Student: The target is a DUF1488 family protein from Paraburkholderia.

Target sequence: MDSTFAADVSLSADGKLVLFFISAHNQSVQCSISREALEQHFWLPAGANDARTLKAFADGRQRITAAAERRMLKSSGAPIALNTAEFARQ

Starting binder: PSEEEKLFKEAKRLLRKIHDALVDPGTSAEAIFRLLSRARRVFKKAAKKLSKERFDFAIEDGERLIRAHEDDGFPEYLKILRDILEEAKNQ

Predicted starting complex, target first:
Amino acid sequence: MDSTFAADVSLSADGKLVLFFISAHNQSVQCSISREALEQHFWLPAGANDARTLKAFADGRQRITAAAERRMLKSSGAPIALNTAEFARQ
Amino acid sequence: PSEEEKLFKEAKRLLRKIHDALVDPGTSAEAIFRLLSRARRVFKKAAKKLSKERFDFAIEDGERLIRAHEDDGFPEYLKILRDILEEAKNQ
């Protein structure tokens, strides 16, 4: 089981995305999840600061990374952007 | 939709209502306790009627909600919700 470190998780410059990587087959794939998806599906309060945003990501990490991995099956290493719709059906 | 699907959606909807109530300073304690009472009944049913997969999701979602608010000064409401989730898991 590989470990995910906070050092590989950051916020976008405009604060609207949490940026992270997933690893597959000798490749790092850049991923993002929108703040709106965190608010709708991962209990981030509206207007929350950066620390709460990163906490919401960390608390939902297993589910978020699973979603990114499913998207990776459809793409060839392109960056993966997860939005609210990704989590509407579980 | 099936009765299972309706129950699953109700559990998720109640967690959302509890979250919104905790965020809104205008929500009365009475309103929060009514939501918690309803959540207790719904999660008890969920333990009996949902698939393991959906039940586990609902429980984990509730646990994430508790963690999201743990530093916000609502220890009694969160303790009640935690008790609700634990009671449901021990059905």

All structures and binding effects here are computed predictions, not measurements.

The first round changes the binder's aspartate 72 to asparagine. What happens?

Tutor: Asp72, in a loop, forms a salt bridge with the target's Arg52. Predicted binding is reduced, so the starting design remains the reference, our best so far. Asn72 hydrogen-bonds to that arginine, which alone apparently cannot replace the bridge.

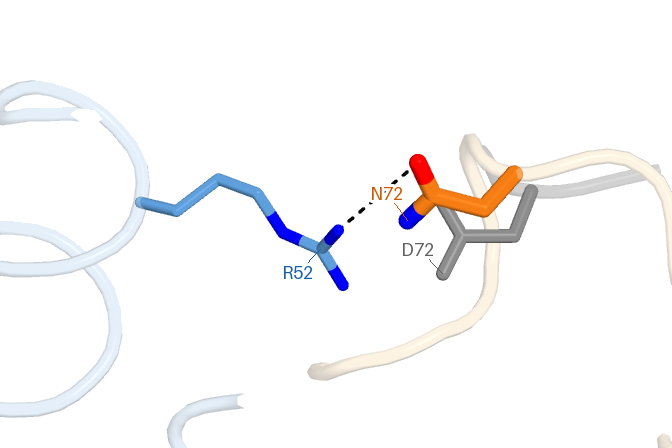
Aspartate 72 to asparagine, with the old side chain gray, the new one orange and the target's Arg52 blue. Only one of the repeated predictions is pictured each time, with dashes for its possible hydrogen bonds; only those that persist from model to model count as bonds in the text.

Student: What about glutamate 70 to arginine?

Tutor: This loop glutamate pairs with the target's Lys55. The variant scores below the reference. Arg70 puts two positive charges together, probably turning attraction into repulsion.

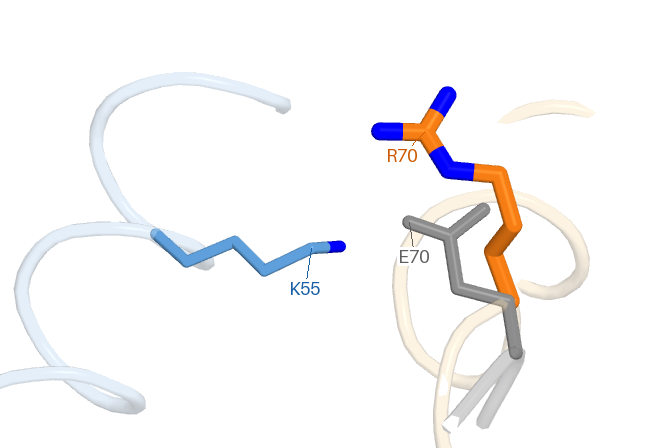
Glutamate 70 to arginine, beside the target's Lys55.

Student: And leucine 15 to tryptophan with arginine 16 to phenylalanine?

Tutor: Both sit in helix 1 against the target's Trp43. Arg16 also touches target Gln40 and hydrogen-bonds to the backbone there and at Glu39. Predicted binding is greatly reduced. No reliable bound arrangement emerges, and the two effects cannot be separated.

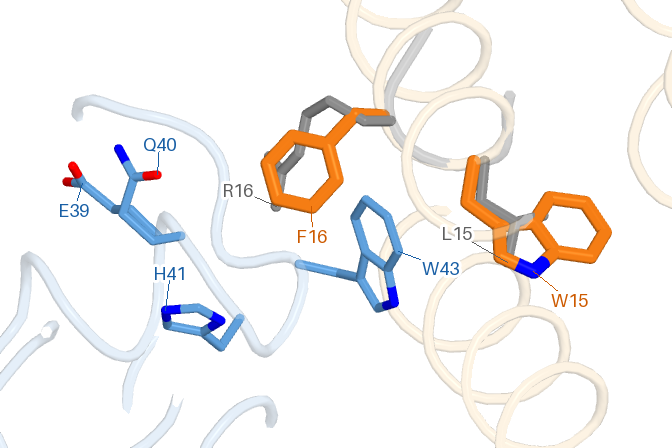
Leucine 15 to tryptophan and arginine 16 to phenylalanine, overlaid on the earlier pose near target Glu39, Gln40 and Trp43.

Student: How about phenylalanine 57 to glutamate with aspartate 61 to tryptophan?

Tutor: In helix 3, Phe57 rests against the target's Arg63 and Gln90, while Asp61 touches and hydrogen-bonds to its Trp43. The pair is computed to be strongly unfavorable. Glu57 only grazes Gln90. Trp61 meets target His41 and Trp43, keeping the backbone hydrogen bond, and binder Arg64 settles against Arg63. Lost aromatic packing and the lost side-chain hydrogen bond may both matter.

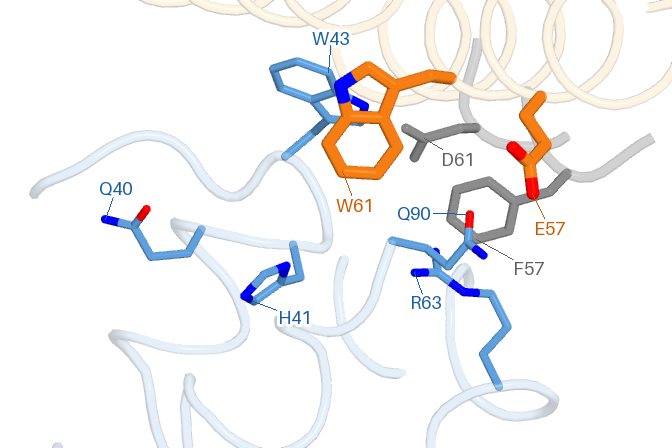
Phenylalanine 57 to glutamate and aspartate 61 to tryptophan, near target His41, Trp43, Arg63 and Gln90.

Student: What does histidine 19 to tyrosine do?

Tutor: His19, in helix 1, lies against the target's Trp43 and Pro45. Predicted binding is reduced. Tyr19 keeps only the tryptophan contact, suggesting that the larger ring fits this loop less well.

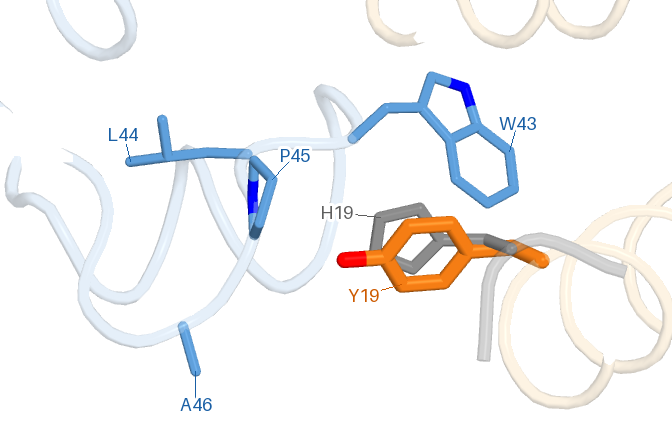
Histidine 19 to tyrosine, beside target Trp43 through Ala46.

Student: And aspartate 72 to glutamine?

Tutor: This again replaces the salt bridge to the target's Arg52. Predicted binding is essentially unchanged, and the reference keeps aspartate. Gln72 both hydrogen-bonds to the arginine and lies against it. Its longer reach than asparagine may make up for the missing charge.

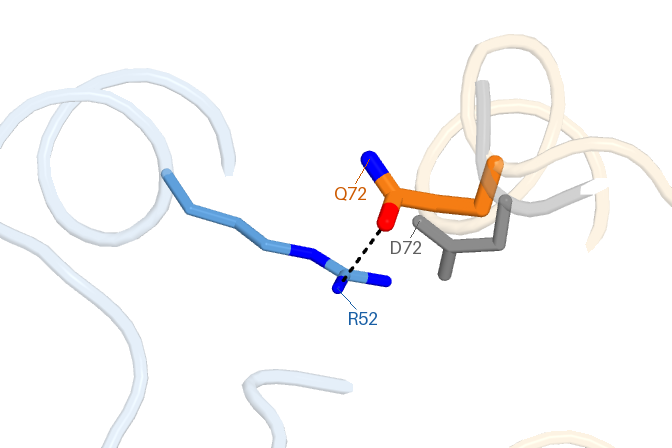
Aspartate 72 to glutamine, beside the target's Arg52.

Student: What about arginine 16 to leucine with histidine 69 to tyrosine?

Tutor: Arg16 bonds to the target's backbone at Glu39 and Gln40, while His69, in helix 3, just brushes its Arg52. The variant scores far below the reference. Its placement on the target is uncertain, so contacts cannot tell us which change is responsible.

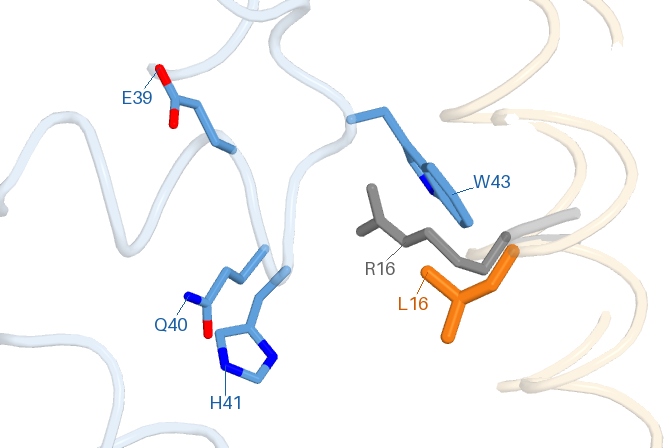
Arginine 16 to leucine, near target Glu39, Gln40 and Trp43.

Student: And histidine 19 to isoleucine?

Tutor: This removes the ring that meets the target's Trp43 and Pro45. Predicted binding is sharply reduced. There is no dependable pose to inspect, but a branched side chain may be a poor substitute for a flat ring.

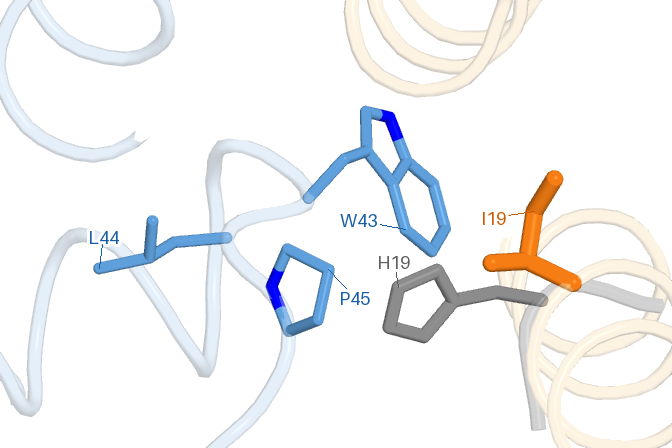
Histidine 19 to isoleucine, overlaid on the earlier pose beside target Trp43, Leu44 and Pro45.

Student: How does phenylalanine 57 to aspartate fare?

Tutor: Phe57 leans on the target's Arg63 and Gln90. The change is computed to be unfavorable. Asp57 makes no lasting target contact, so a broad ring seems to suit this spot better than a short acid, despite the nearby arginine.

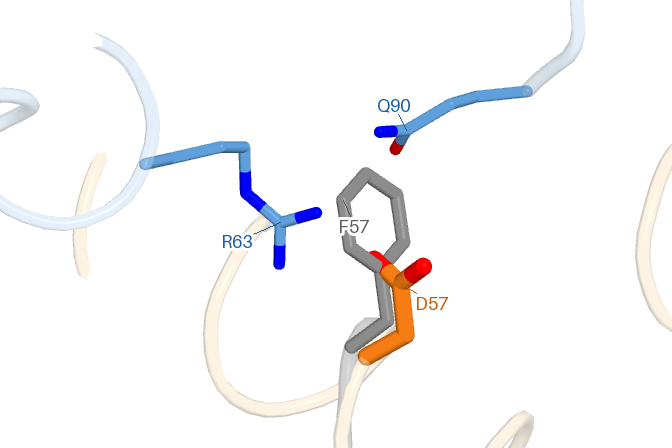
Phenylalanine 57 to aspartate, near target Arg63 and Gln90.

Student: What about alanine 58 to leucine?

Tutor: Ala58, in helix 3, has no stable contact with the target. Predicted binding is improved, and this becomes the reference. Leu58 has none either, so contacts do not explain the gain.

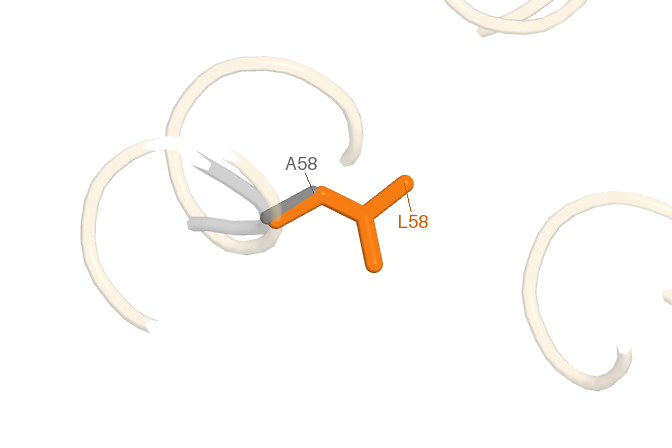
Alanine 58 to leucine, with no target residue close enough to draw.

Student: And valine 23 to serine with arginine 64 to glutamate?

Tutor: Val23, in helix 1, touches the target's Pro45, and Arg64, in helix 3, sits near its similarly charged Arg63. The pair scores far below the reference. Glu64 gains a salt bridge to Arg63, but Ser23 hardly reaches Pro45. Binder Arg16 and Phe57 lose their packing against target Gln40 and Arg63, respectively, and binder Arg67 loses its bridge to target Asp59. These losses plausibly outweigh the new attraction.

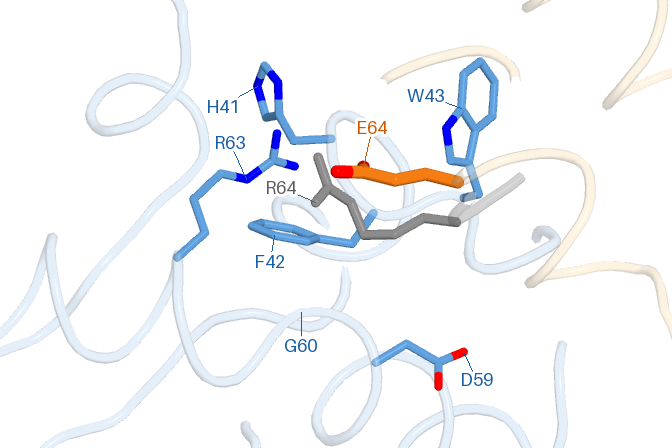
Arginine 64 to glutamate, near target Trp43, Asp59 and Arg63.

Student: What does valine 23 to lysine do?

Tutor: Valine offers the target's Pro45 a compact, nonpolar surface. Predicted binding is greatly reduced. Lys23 merely skims target Ala46, which suggests that the proline contact matters.

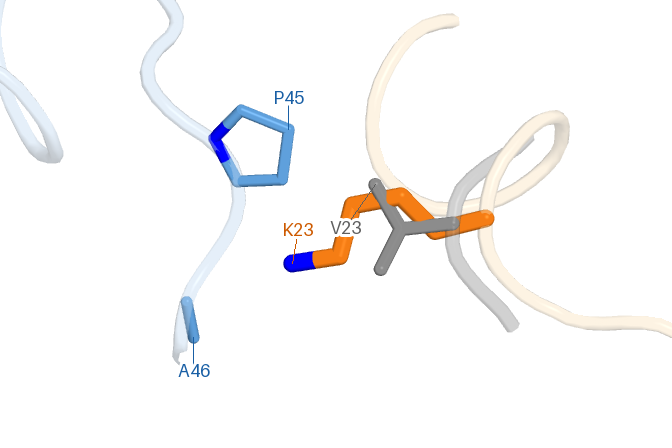
Valine 23 to lysine, beside target Pro45 and Ala46.

Student: How about histidine 19 to phenylalanine?

Tutor: The reference still has histidine against the target's Trp43 and Pro45. Phenylalanine scores below it. Both contacts survive, but binder Arg16 loses its packing against target Gln40, and binder Glu70 its bridge to target Lys55. Histidine's small polar ring may seat the binder better than any of these replacements.

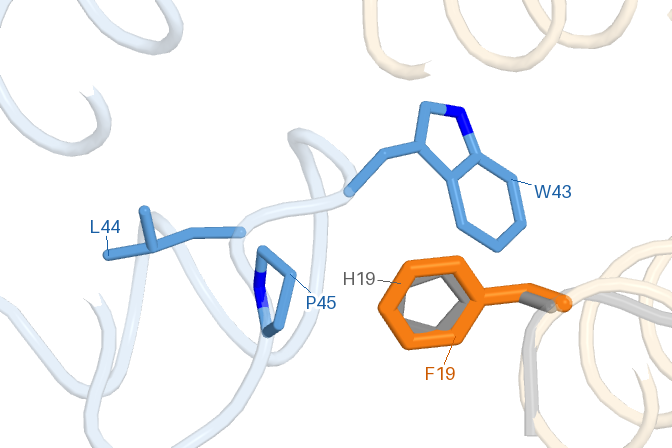
Histidine 19 to phenylalanine, beside target Trp43, Leu44 and Pro45.

Student: And proline 25 to glycine with glutamate 60 to aspartate?

Tutor: Neither Pro25, in a loop, nor Glu60, in helix 3, consistently touches the target. The pair is computed to be favorable and joins Leu58 in the reference. The new residues make no regular contact either, leaving the gain unexplained and neither change singled out.

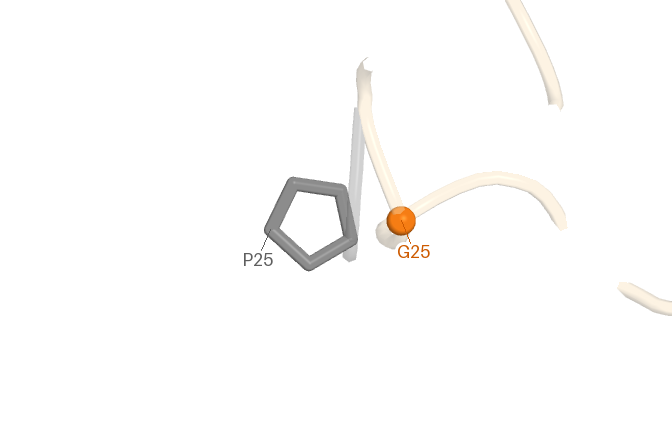
Proline 25 to glycine, with no target residue near enough to show.

Student: What happens with arginine 54 to tyrosine?

Tutor: Arg54, in helix 3, lightly brushes the target's Gln90. Predicted binding is about the same, so the change is not kept. Tyr54 is just as peripheral, and a new salt bridge from binder Asp60 to target Arg63 brings no evident benefit.

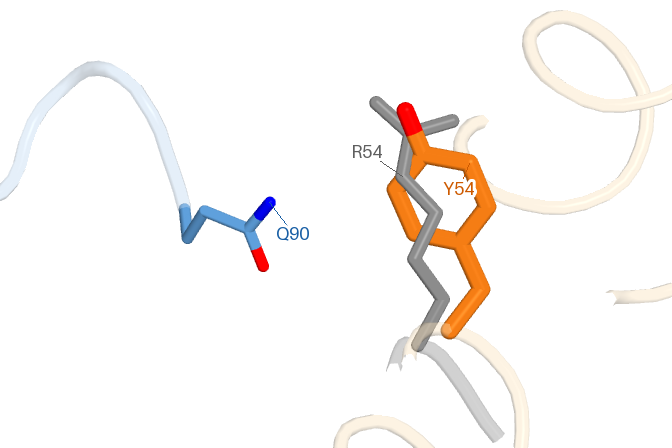
Arginine 54 to tyrosine, near the target's Gln90.

Student: And arginine 16 to leucine by itself?

Tutor: Arg16 hydrogen-bonds to the target's backbone at Glu39 and Gln40 and lies along its Trp43. The change is computed to be highly unfavorable. Leu16 scarcely meets the tryptophan, and its side chain cannot donate hydrogen bonds. That probably explains the drop, even though binder Phe57, Asp60 and Asp61 gain polar contacts with target Arg63.

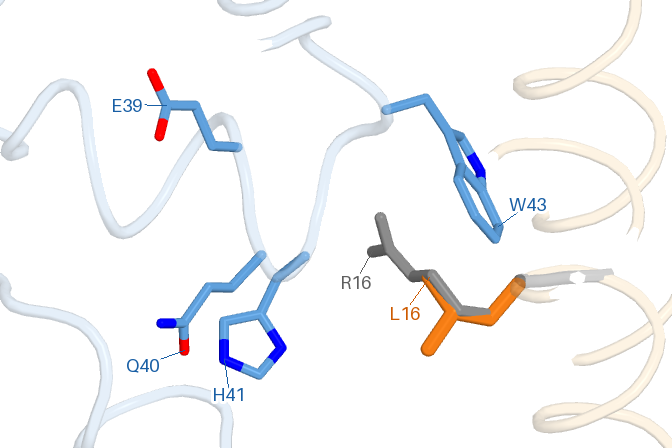
Arginine 16 to leucine, beside target Glu39, Gln40, His41 and Trp43.

Student: What about arginine 64 to leucine?

Tutor: Arg64 holds its positive charge close to the target's Arg63. The variant scores above the reference and replaces it. Leu64 rests against target Asp59. Arg63 gains a salt bridge with binder Asp61 and a backbone hydrogen bond with binder Phe57, while binder Ala68 meets target Trp43. Relief of repulsion and added packing likely both contribute.

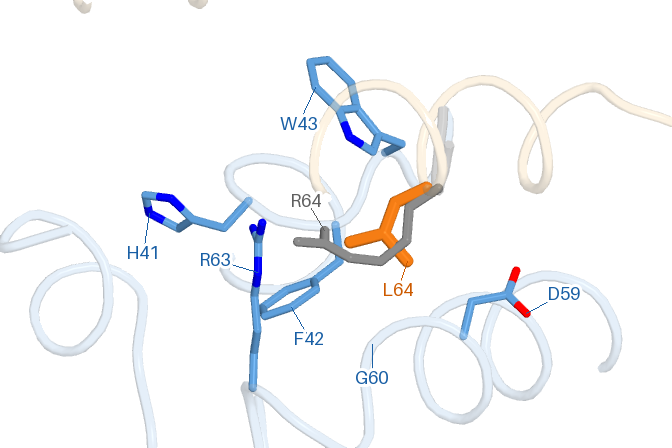
Arginine 64 to leucine, near target Trp43, Asp59 and Arg63.

Student: And leucine 64 to glutamine?

Tutor: Leu64 sits against the target's Asp59. Predicted binding is reduced, so leucine stays. Gln64 only grazes target Phe42, Trp43, Asp59 and Gly60, and binder Phe57 loses its backbone hydrogen bond with target Arg63. Both side chains are neutral, so leucine's nonpolar packing seems to count beyond the removal of charge.

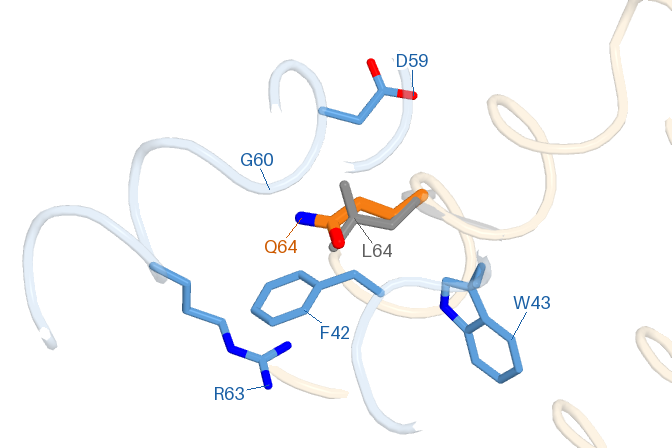
Leucine 64 to glutamine, near target Phe42, Trp43, Asp59, Gly60 and Arg63.

Student: Where does that leave the design?

Tutor: The best design carries alanine 58 to leucine, proline 25 to glycine, glutamate 60 to aspartate and arginine 64 to leucine. It scores far above the start, and its interface is predicted with confidence.

Final binder: PSEEEKLFKEAKRLLRKIHDALVDGGTSAEAIFRLLSRARRVFKKAAKKLSKERFDFLIDDGELLIRAHEDDGFPEYLKILRDILEEAKNQ

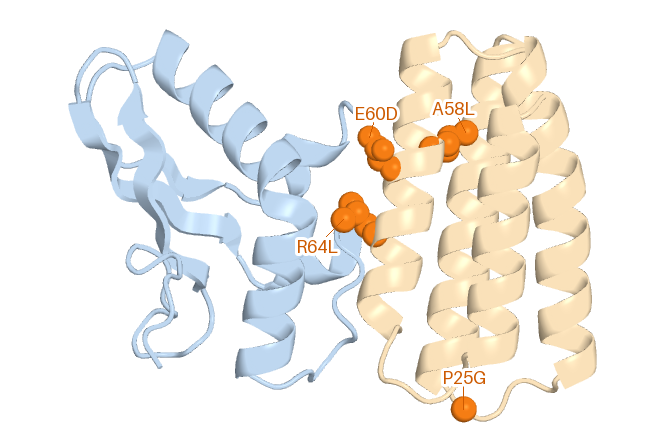
The final complex, with the target pale blue, the binder pale orange and side chains that differ from the start as orange spheres.

Student: What does this target want from a binder?

Tutor: The predictions favor surrounding the target's Trp43, here with binder Leu15, Arg16, His19, Asp61, Leu65 and Ala68. In helix 1, they favor arginine at 16 to bond with the target's backbone, and histidine at 19 with a compact, nonpolar valine at 23 to cover its Pro45.

In helix 3, they favor an aromatic ring at 57 and an acid at 61 beside the target's Arg63, with leucine at 64 and arginine at 67 against its Asp59. In the following loop, an acid at 70 suits the target's Lys55, and aspartate or glutamine at 72 suits its Arg52. Leu58 and the Gly25 and Asp60 pair are favored too, though contacts do not show why.

The predictions argue against positive charges facing the target's Lys55 or Arg63, against a short acid at binder position 57, and against giving up Arg16, His19 or Val23. A new salt bridge does not ensure better predicted binding, especially when contacts are lost elsewhere.